A histidine on one of the target's helices sits amid a binding site rich in lysines, with an arginine on a strand and a phenylalanine out on a loop. The target is the Phage-Barnase-EndoU-ColicinE5/D-RelE like nuclease 4 domain-containing protein from Selenomonas, and the binder is a helical minibinder of 89 residues. Every structure and binding effect described here is computed, not measured.

Target sequence: MAKYTKEDAVNILHKSAEKYNEKLSQKKFMLIYQDNLTGTVKSSVVTFKPLNFKHLTGIQSEIKPAQFFKACLKKRLSTRDFNFDRQGHAQRKLEVLPLMPEVFYNRCWLGPSINNDIYINADYYIGDTRCVLSIGIRTSSFTDVPVTLKKQSIREVVTKECKVYAIASMPLGDKEAPWSLTYCEKGFDPEKWIKL

Starting binder: GAEREMYERMLLDLVQRAQRTVKRMSDPAAVALFGKLADDIVEVTERLGDEELEDLAEDVYDAYMTTQQRRSTDWSKTERAANRLYRAL

Predicted complex (target, then binder):
């Protein structure tokens, strides 16, 4: 039997949308990490837009992505507006969805996806081993964006995890604002890599 | 502005990824559609207002992501959303 009723899901989606709006969607994030293949330090810039939320939930709905996020945020999503998939993917994602934003504010790992099938939607994953939560990211010519959420340890979804040394955020739309650290490993010098 | 450019780049990326996916499935009609749209992306989008571009791009995005997440071989919903970009003119 499903762990969550639809009414449980409405509450979880609301809380998750509030955290997403507060901690993720108003900002862009820079991650500074070690590329284990080259042994060099690299960076990645990720944004979380309102439209990205729907497909991170695994919820099946005819409501358009931006409207779906807004409905969740305002707690106006009806139990008639969505379904769970038959395989239980949405149920598992709901278990960790409220915790997803914390990945960008704490120690995490990053690595290329191990899945090589025709429906590879993520190019790399970012995750935390303590929460058993991984976020699949798609690269683009602009900024990298989230595309999937898995209730799995980073080690289960990447070929090799790379350490993230620092994470910083900057408000969207203000290119002149300094970056603010959300995480920095002890002993790492972030000013060499990030204009703070 | 920057918002519009972001949606234009998202569309191009999605269409190119859709083309690669359907090519691996040997669907030549879908390959031709997405390939042509990728080639024409600037021409197709330049006649759209910002709000209309954002709305149509979101429809393509939602159809693409739904198809990918369900691991469906039926790309018709994404194709119809993409065709609306042509017919919006």
């Amino acid at each position: 039997m499903a762990k969550y009723t639809k009414e449980d899901a409405v509450n979880i989606l609301h809380k998750s949308a509030e955290k997403y709006n507060e901690k993720l969607s108003q900002k862009k994030f820079m991650l500074i990490y070690q590329d284990n293949l080259t042994g060099t330090v690299k960076s990645s810039v990720v944004t979380f837009k309102p439209l990205n939320f729907k497909h991170l939930t695994g919820i099946q709905s005819e409501i358009k992505p931006a409207q779906f996020f807004k409905a969740c945020l305002k707690k106006r999503l009806s139990t008639r507006d969505f379904n769970f998939d038959r395989q239980g993917h949405a149920q598992r994602k709901l278990e960790v969805l409220p915790l997803m934003p914390e990945v960008f504010y704490n120690r995490c790992w990053l690595g290329p996806s191990i899945n090589n099938d025709i429906y590879i939607n993520a190019d790399y994953y970012i995750g935390d081993t303590r929460c058993v939560l991984s976020i699949g990211i798609r690269t683009s010519s602009f900024t990298d964006v989230p595309v999937t959420l898995k209730k799995q340890s980073i080690r289960e979804v990447v070929t090799k995890e790379c350490k993230v040394y620092a994470i910083a955020s900057m408000p969207l739309g203000d290119k002149e604002a300094p970056w603010s650290l959300t995480y920095c490993e002890k002993g790492f010098d972030p000013e060499k890599w990030i204009k703070l | 502005g920057a918002e519009r450019e972001m949606y234009e780049r998202m569309l191009l990326d999605l269409v190119q990824r859709a083309q690669r996916t359907v090519k691996r499935m040997s669907d030549p009609a879908a390959v031709a559609l997405f390939g042509k749209l990728a080639d024409d992306i600037v021409e197709v989008t330049e006649r759209l207002g910002d709000e209309e571009l954002e709305d149509l791009a979101e429809d393509v995005y939602d159809a693409y992501m739904t198809t990918q997440q369900r691991r469906s071989t039926d790309w018709s919903k994404t194709e119809r959303a993409a065709n609306r970009l042509y017919r919006a003119l």

At the outset, the binder engages mainly through helices 1 and 3. Each candidate introduces mutations into the parent sequence, the best binder so far.

Candidate 1. Binder Arg17, in helix 1, salt-bridges target Asp123 and hydrogen-bonds to the Thr139 backbone, but lies against the like-charged target Arg138. Does Arg17His compromise recognition of the target?

Prediction: No, recognition is essentially unaffected, and the parent stays. Histidine still touches Arg138 and bonds to the backbone of target Asn121. Relief from repulsion may offset the lost salt bridge.

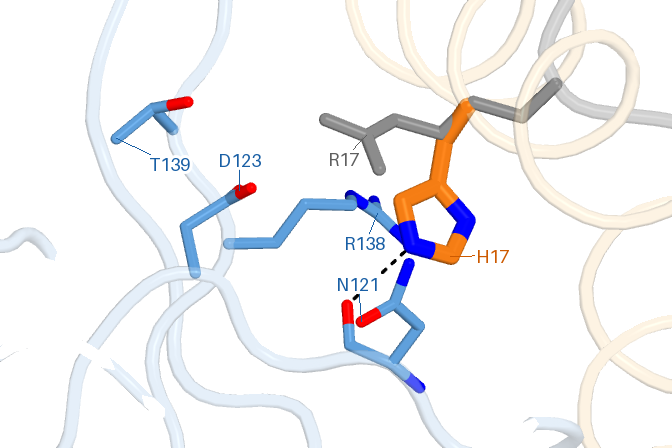
Arg17His, with the old side chain gray, the new one orange, and target Asn121, Asp123, Arg138 and Thr139 blue. The close-ups each come from a single predicted structure, whose polar contacts are dashed; some don't hold up in repeat predictions, and the text doesn't count them.

Candidate 2. The same binder arginine, beside target Asp123 and Arg138, now becomes acidic. Might the Arg17Asp variant be expected to bind more poorly?

Prediction: No; it should bind better, and Arg17Asp is carried forward. The aspartate salt-bridges Arg138 and hydrogen-bonds to target Asn121. Turning repulsion into attraction probably achieves more than merely removing the charge.

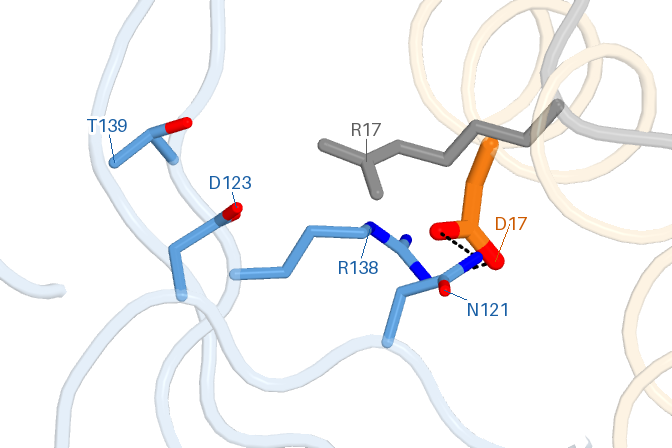
Arg17Asp with target Asn121, Asp123, Arg138 and Thr139.

Candidate 3. Binder Met65, in helix 3, rests against target His55 and Val147. Is binding preserved, improved, or reduced following Met65Gln?

Prediction: Greatly reduced, so methionine stays. Glutamine reaches His55 but loses Val147. Although similar in length, its polar amide seems a poor substitute for a greasy thioether beside valine.

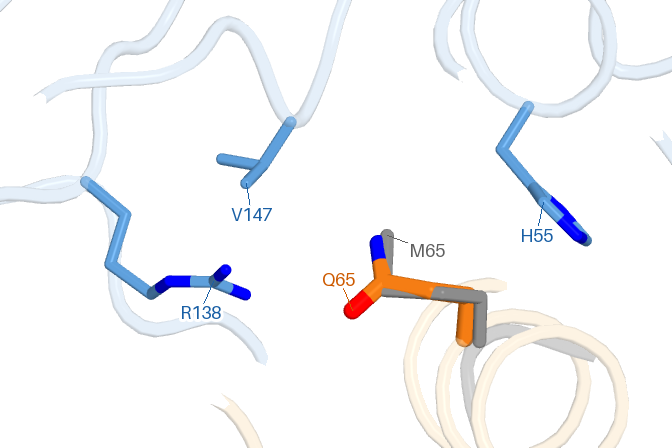
Met65Gln with target His55, Arg138 and Val147.

Candidate 4. On binder helix 3, Asp59 pairs with target Lys64, while Asp62 engages target Lys54, His55 and Pro65. In the following loop, Arg71 pairs with target Asp117 and touches Tyr119. Do Asp59Ser, Asp62Pro and Arg71Leu bring about stronger binding than the parent's?

Prediction: No, binding weakens sharply, and the set is dropped. No reliable bound arrangement emerges, so the new contacts are unknown. Proline may disrupt the helix, though its effect is not isolated.

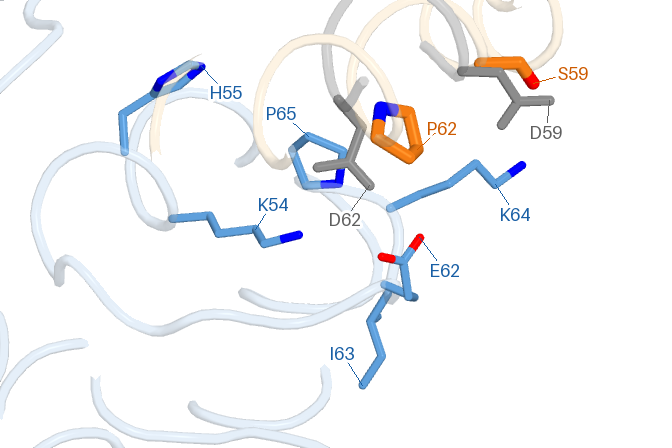
Asp62Pro and Asp59Ser with target Lys54, His55, Lys64 and Pro65.

Candidate 5. Around the end of binder helix 3, Gln69 grazes target His55, Arg70 touches target Gln60, and Arg71 pairs with target Asp117. Do Gln69Tyr, Arg70Asn and Arg71Val strengthen binding?

Prediction: No, binding gets much weaker, and the parent stands. Tyrosine and valine find hydrogen bonds involving backbone atoms, to target His55 and Tyr119 respectively, but asparagine has no lasting partner. Losing the arginine contacts, along with binder Asp17's bonds to target Asn121, may outweigh the gains.

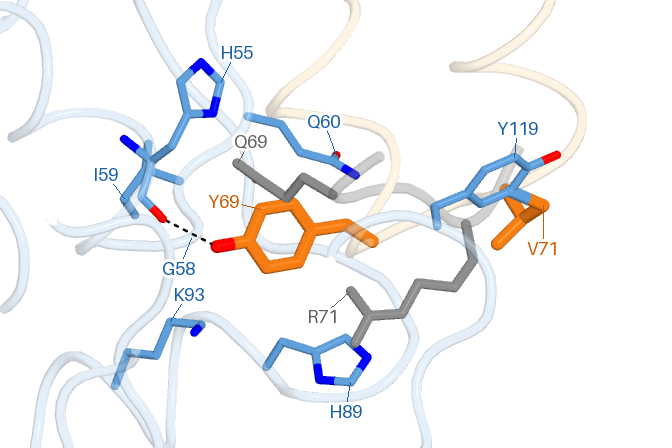
Gln69Tyr and Arg71Val with target His55, Gly58, Lys93 and Tyr119.

Candidate 6. Along binder helix 1, Arg9 touches target Phe142, Arg20 salt-bridges target Asp123, and Arg24 hydrogen-bonds to target Ile118 and Asn121. What happens to binding with Arg9Phe, Arg20Tyr and Arg24Met?

Prediction: It likely goes up, and all three join the parent sequence. Surprisingly, none of the new side chains holds a steady contact. The binder shifts and brings in helix 2, where the Gly35 backbone bonds to target Arg138 and Lys36 pairs with target Asp123. The gain probably comes from this new placement, and no single mutation can be credited.

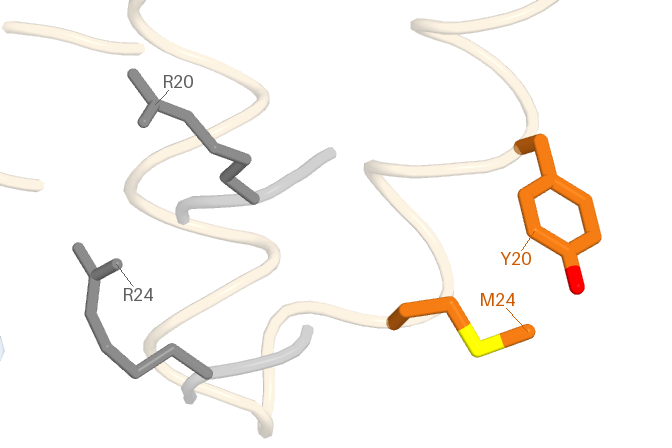
Arg24Met and Arg20Tyr, with the old binder laid onto the new pose and no target residue near enough to draw.

Candidate 7. Binder Glu43, in helix 2, pairs with target Lys49 and touches Phe142. In helix 3, Glu58 lies against target Lys64 and Pro65 and bonds to the Ala66 backbone, while Met65 meets target His55 and Val147. Do Glu43Lys, Glu58Tyr and Met65Asp compromise recognition?

Prediction: Yes, severely, and none is kept. Lysine loses the salt bridge, tyrosine moves to target Leu51, and aspartate bonds to His55 but misses Val147. Charge reversal, the lost backbone bond and poorer nonpolar packing could all contribute.

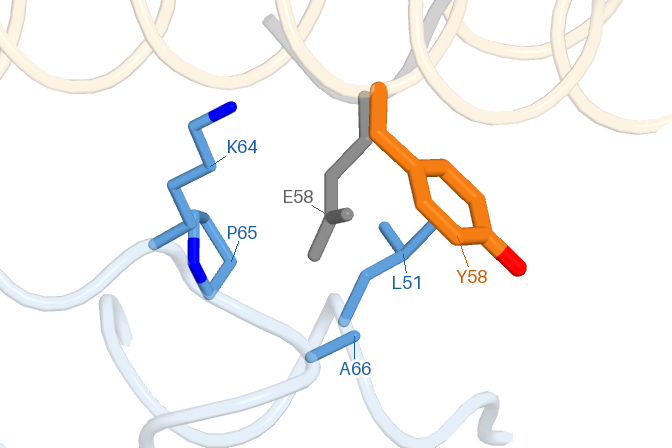
Glu58Tyr with target Leu51, Lys64, Pro65 and Ala66.

Candidate 8. Binder Met24, in helix 1, has no stable partner on the target. Might the Met24Arg reversion be expected to bind more poorly?

Prediction: No; binding should be similar, and methionine remains. Arginine finds no partner either, suggesting that the earlier gain does not require methionine here.

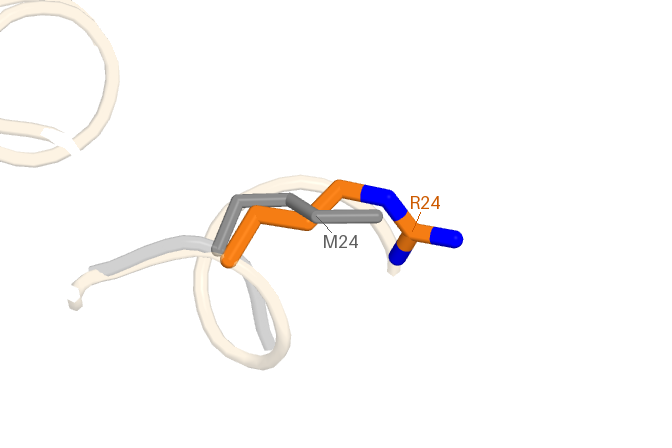
Met24Arg, with no target residue near enough to draw.

Candidate 9. Binder Met10, in helix 1, touches target Phe142; Pro28, in helix 2, makes no steady contact; and Arg71 pairs with target Asp117. Is binding preserved, improved, or reduced following Met10Phe, Pro28Met and Arg71Leu?

Prediction: Preserved, with the parent unchanged. Phenylalanine keeps Phe142, methionine reaches target Ile118, and leucine leans on target Tyr119. Added nonpolar contact may balance the missing salt bridge.

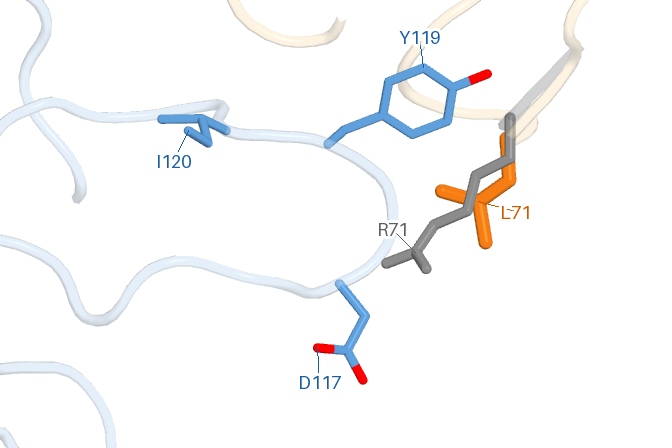
Arg71Leu with target Asp117, Tyr119 and Ile120.

Candidate 10. Binder Arg47, in helix 2, touches target Phe142, Glu58 bonds to the target's Ala66 backbone, and Asp62 engages target Lys54 and His55. Do Arg47Trp, Glu58His and Asp62Tyr bring about stronger binding than the parent's?

Prediction: No, binding weakens, and the set is dropped. Tryptophan makes no lasting contact, histidine turns to target Leu51, and tyrosine lies on target Lys64 and Pro65 while bonding to the target's Glu62 backbone. These contacts apparently fail to replace those surrendered.

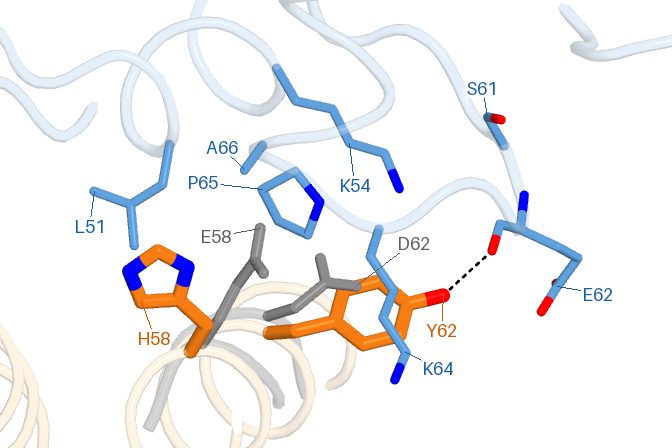
Asp62Tyr and Glu58His with target Leu51, Lys54, Glu62, Lys64, Pro65 and Ala66.

Candidate 11. Binder Asp62, which salt-bridges target Lys54 and hydrogen-bonds to His55, now changes alone. Does Asp62Phe strengthen binding?

Prediction: No, binding stays about the same, and aspartate is retained. The ring spreads over target Glu62 through Pro65, plausibly trading polar bonds for packing. This hints that the previous loss owes more to binder position 47 or 58.

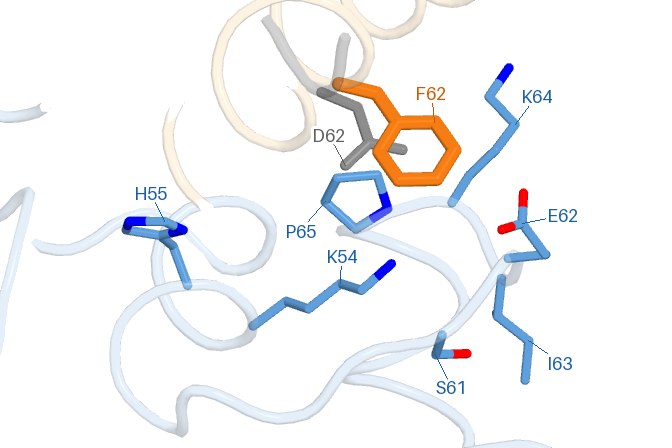
Asp62Phe with target Lys54, His55 and Ser61 through Pro65.

Candidate 12. Binder Tyr7, in helix 1, brushes target Phe142, the Gly35 backbone bonds to target Arg138, and Met65 meets target His55 and Val147. What happens to binding with Tyr7Trp, Gly35Val and Met65Thr?

Prediction: It likely goes down, so the parent stands. Tryptophan settles on Phe142, valine touches Arg138 without the hydrogen bond, and threonine reaches only His55. Losing Val147 again is a plausible cause, though binder Lys36 and Asp39 also lose contacts.

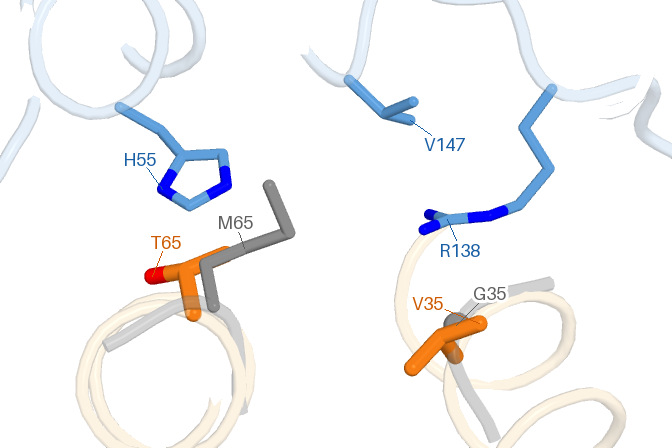
Met65Thr and Gly35Val with target His55, Arg138 and Val147.

Candidate 13. Binder Val31, in helix 2, skims target Asn121, Glu43 pairs with target Lys49, and Glu58 holds target Lys64 through Ala66. Do Val31Ile, Glu43Pro and Glu58Phe compromise recognition?

Prediction: Yes, recognition suffers greatly, and none is kept. Isoleucine still only skims Asn121, proline touches target Phe142 without the salt bridge, and phenylalanine moves to target Leu51. Nearby binder Glu46 and Arg47 lose packing, so proline may distort helix 2, compounding the loss of both glutamates.

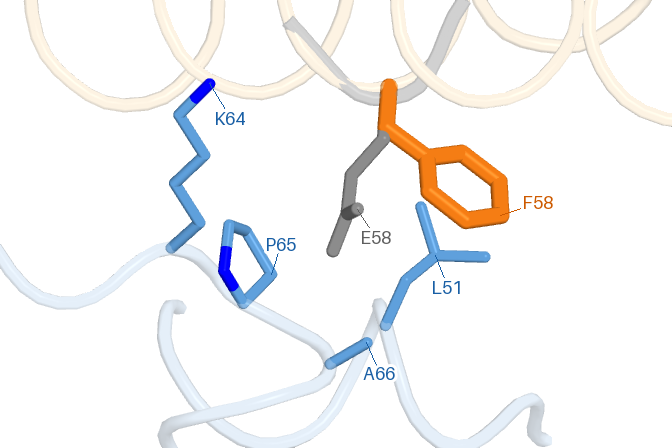
Glu58Phe with target Leu51, Lys64, Pro65 and Ala66.

Candidate 14. Binder Asp55, in helix 3, only just reaches target Lys64. Might the Asp55Leu variant be expected to bind more poorly?

Prediction: No; binding should be similar, and the parent stays. Leucine makes no steady contact, so this position appears peripheral.

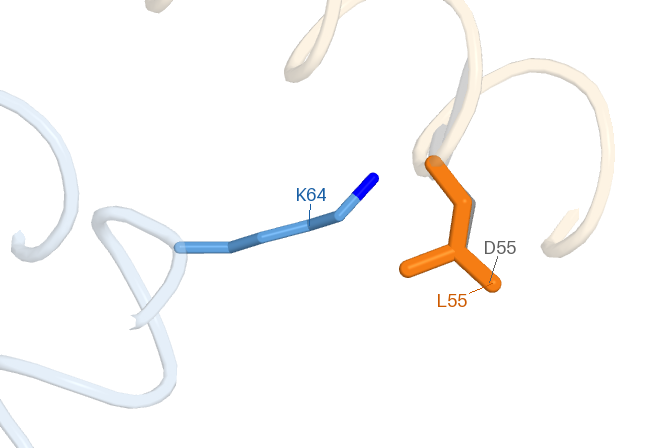
Asp55Leu with target Lys64.

Candidate 15. Binder Val31 skims target Asn121, Asp59 pairs with target Lys64, and Gln69 bonds to both the backbone and side chain of target His55. Is binding preserved, improved, or reduced following Val31Ser, Asp59Gln and Gln69Asn?

Prediction: Preserved, and the mutations are not adopted. Serine and glutamine have no lasting partners, while asparagine still bonds to the His55 side chain. The Lys64 salt bridge seems dispensable, perhaps because water competes for it.

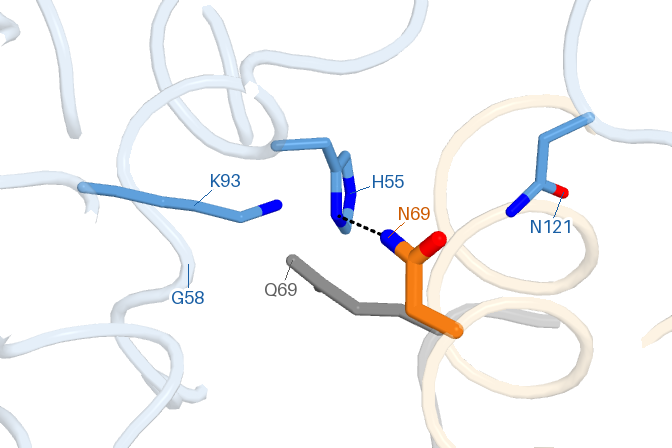
Gln69Asn with target His55, Gly58, Lys93 and Asn121.

Candidate 16. Binder Glu46, in helix 2, pairs with target Lys49, Asp62 engages target Lys54, His55 and Pro65, and Gln69 bonds to target His55. Do Glu46Asp, Asp62Glu and Gln69Met bring about stronger binding than the parent's?

Prediction: No; binding roughly matches the parent, which is retained. Both acids keep their salt bridges, while methionine merely grazes His55. Flexible lysines probably accommodate either acid length, and Gln69's hydrogen bonds appear to add little.

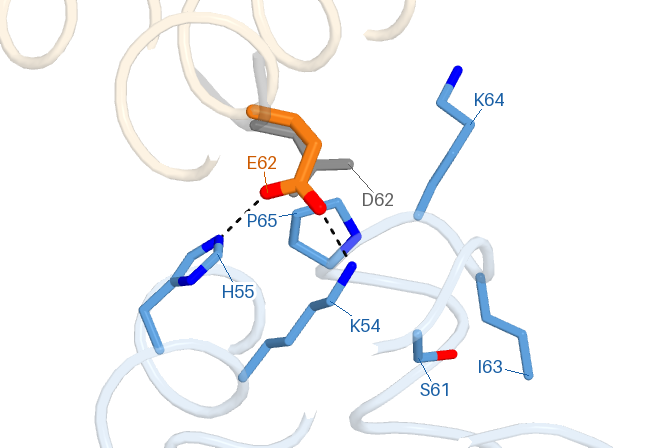
Asp62Glu with target Lys54, His55, Lys64 and Pro65.

The best design overall is candidate 6, carrying Arg9Phe, Arg17Asp, Arg20Tyr and Arg24Met. It is predicted to bind better than the starting binder, with a confidently modelled interface. None of its mutated residues belongs to that interface, which now runs mainly along helices 2 and 3.

Final binder: GAEREMYEFMLLDLVQDAQYTVKMMSDPAAVALFGKLADDIVEVTERLGDEELEDLAEDVYDAYMTTQQRRSTDWSKTERAANRLYRAL

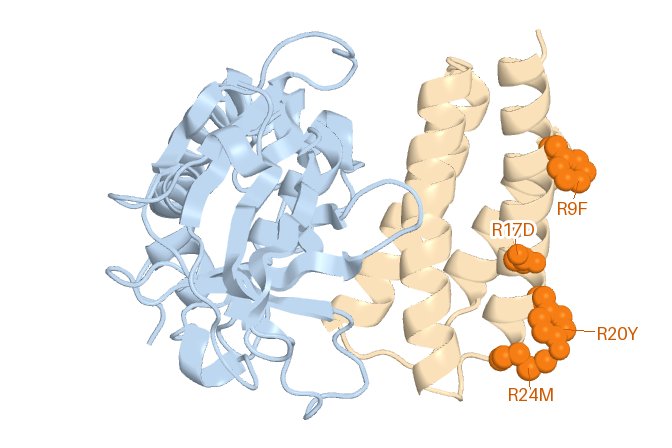
The final complex, with the target pale blue, the binder pale orange and side chains that differ from the start as orange spheres.

For this target, the predictions favor a binder whose helix 2 complements the local charges: Asp39 facing target Arg138, acids at 43 and 46 facing target Lys49, and Lys36 facing target Asp123. Binder Gly35 offers its backbone to Arg138, while Met10, Asp40, Val44 and Arg47 gather around target Phe142. These roles rest on modelled contacts rather than individual tests. On helix 1, the predictions favor fewer arginines.

On helix 3, the clearest preference is for a long nonpolar side chain, Met65, spanning target His55 and Val147. Binder Glu58 also looks valuable for its bond to the target's Ala66 backbone, although every ring substitution there comes with other mutations. Binder Tyr61 meets target Leu51 and Asn52 but is untested. Position 62 accepts either acid or phenylalanine, and positions 55, 59, 69 and 71 tolerate some change. The predictions argue against polar or short residues at 65, rings at 58, loss of the acid at 43, and proline in the middle of either contacting helix.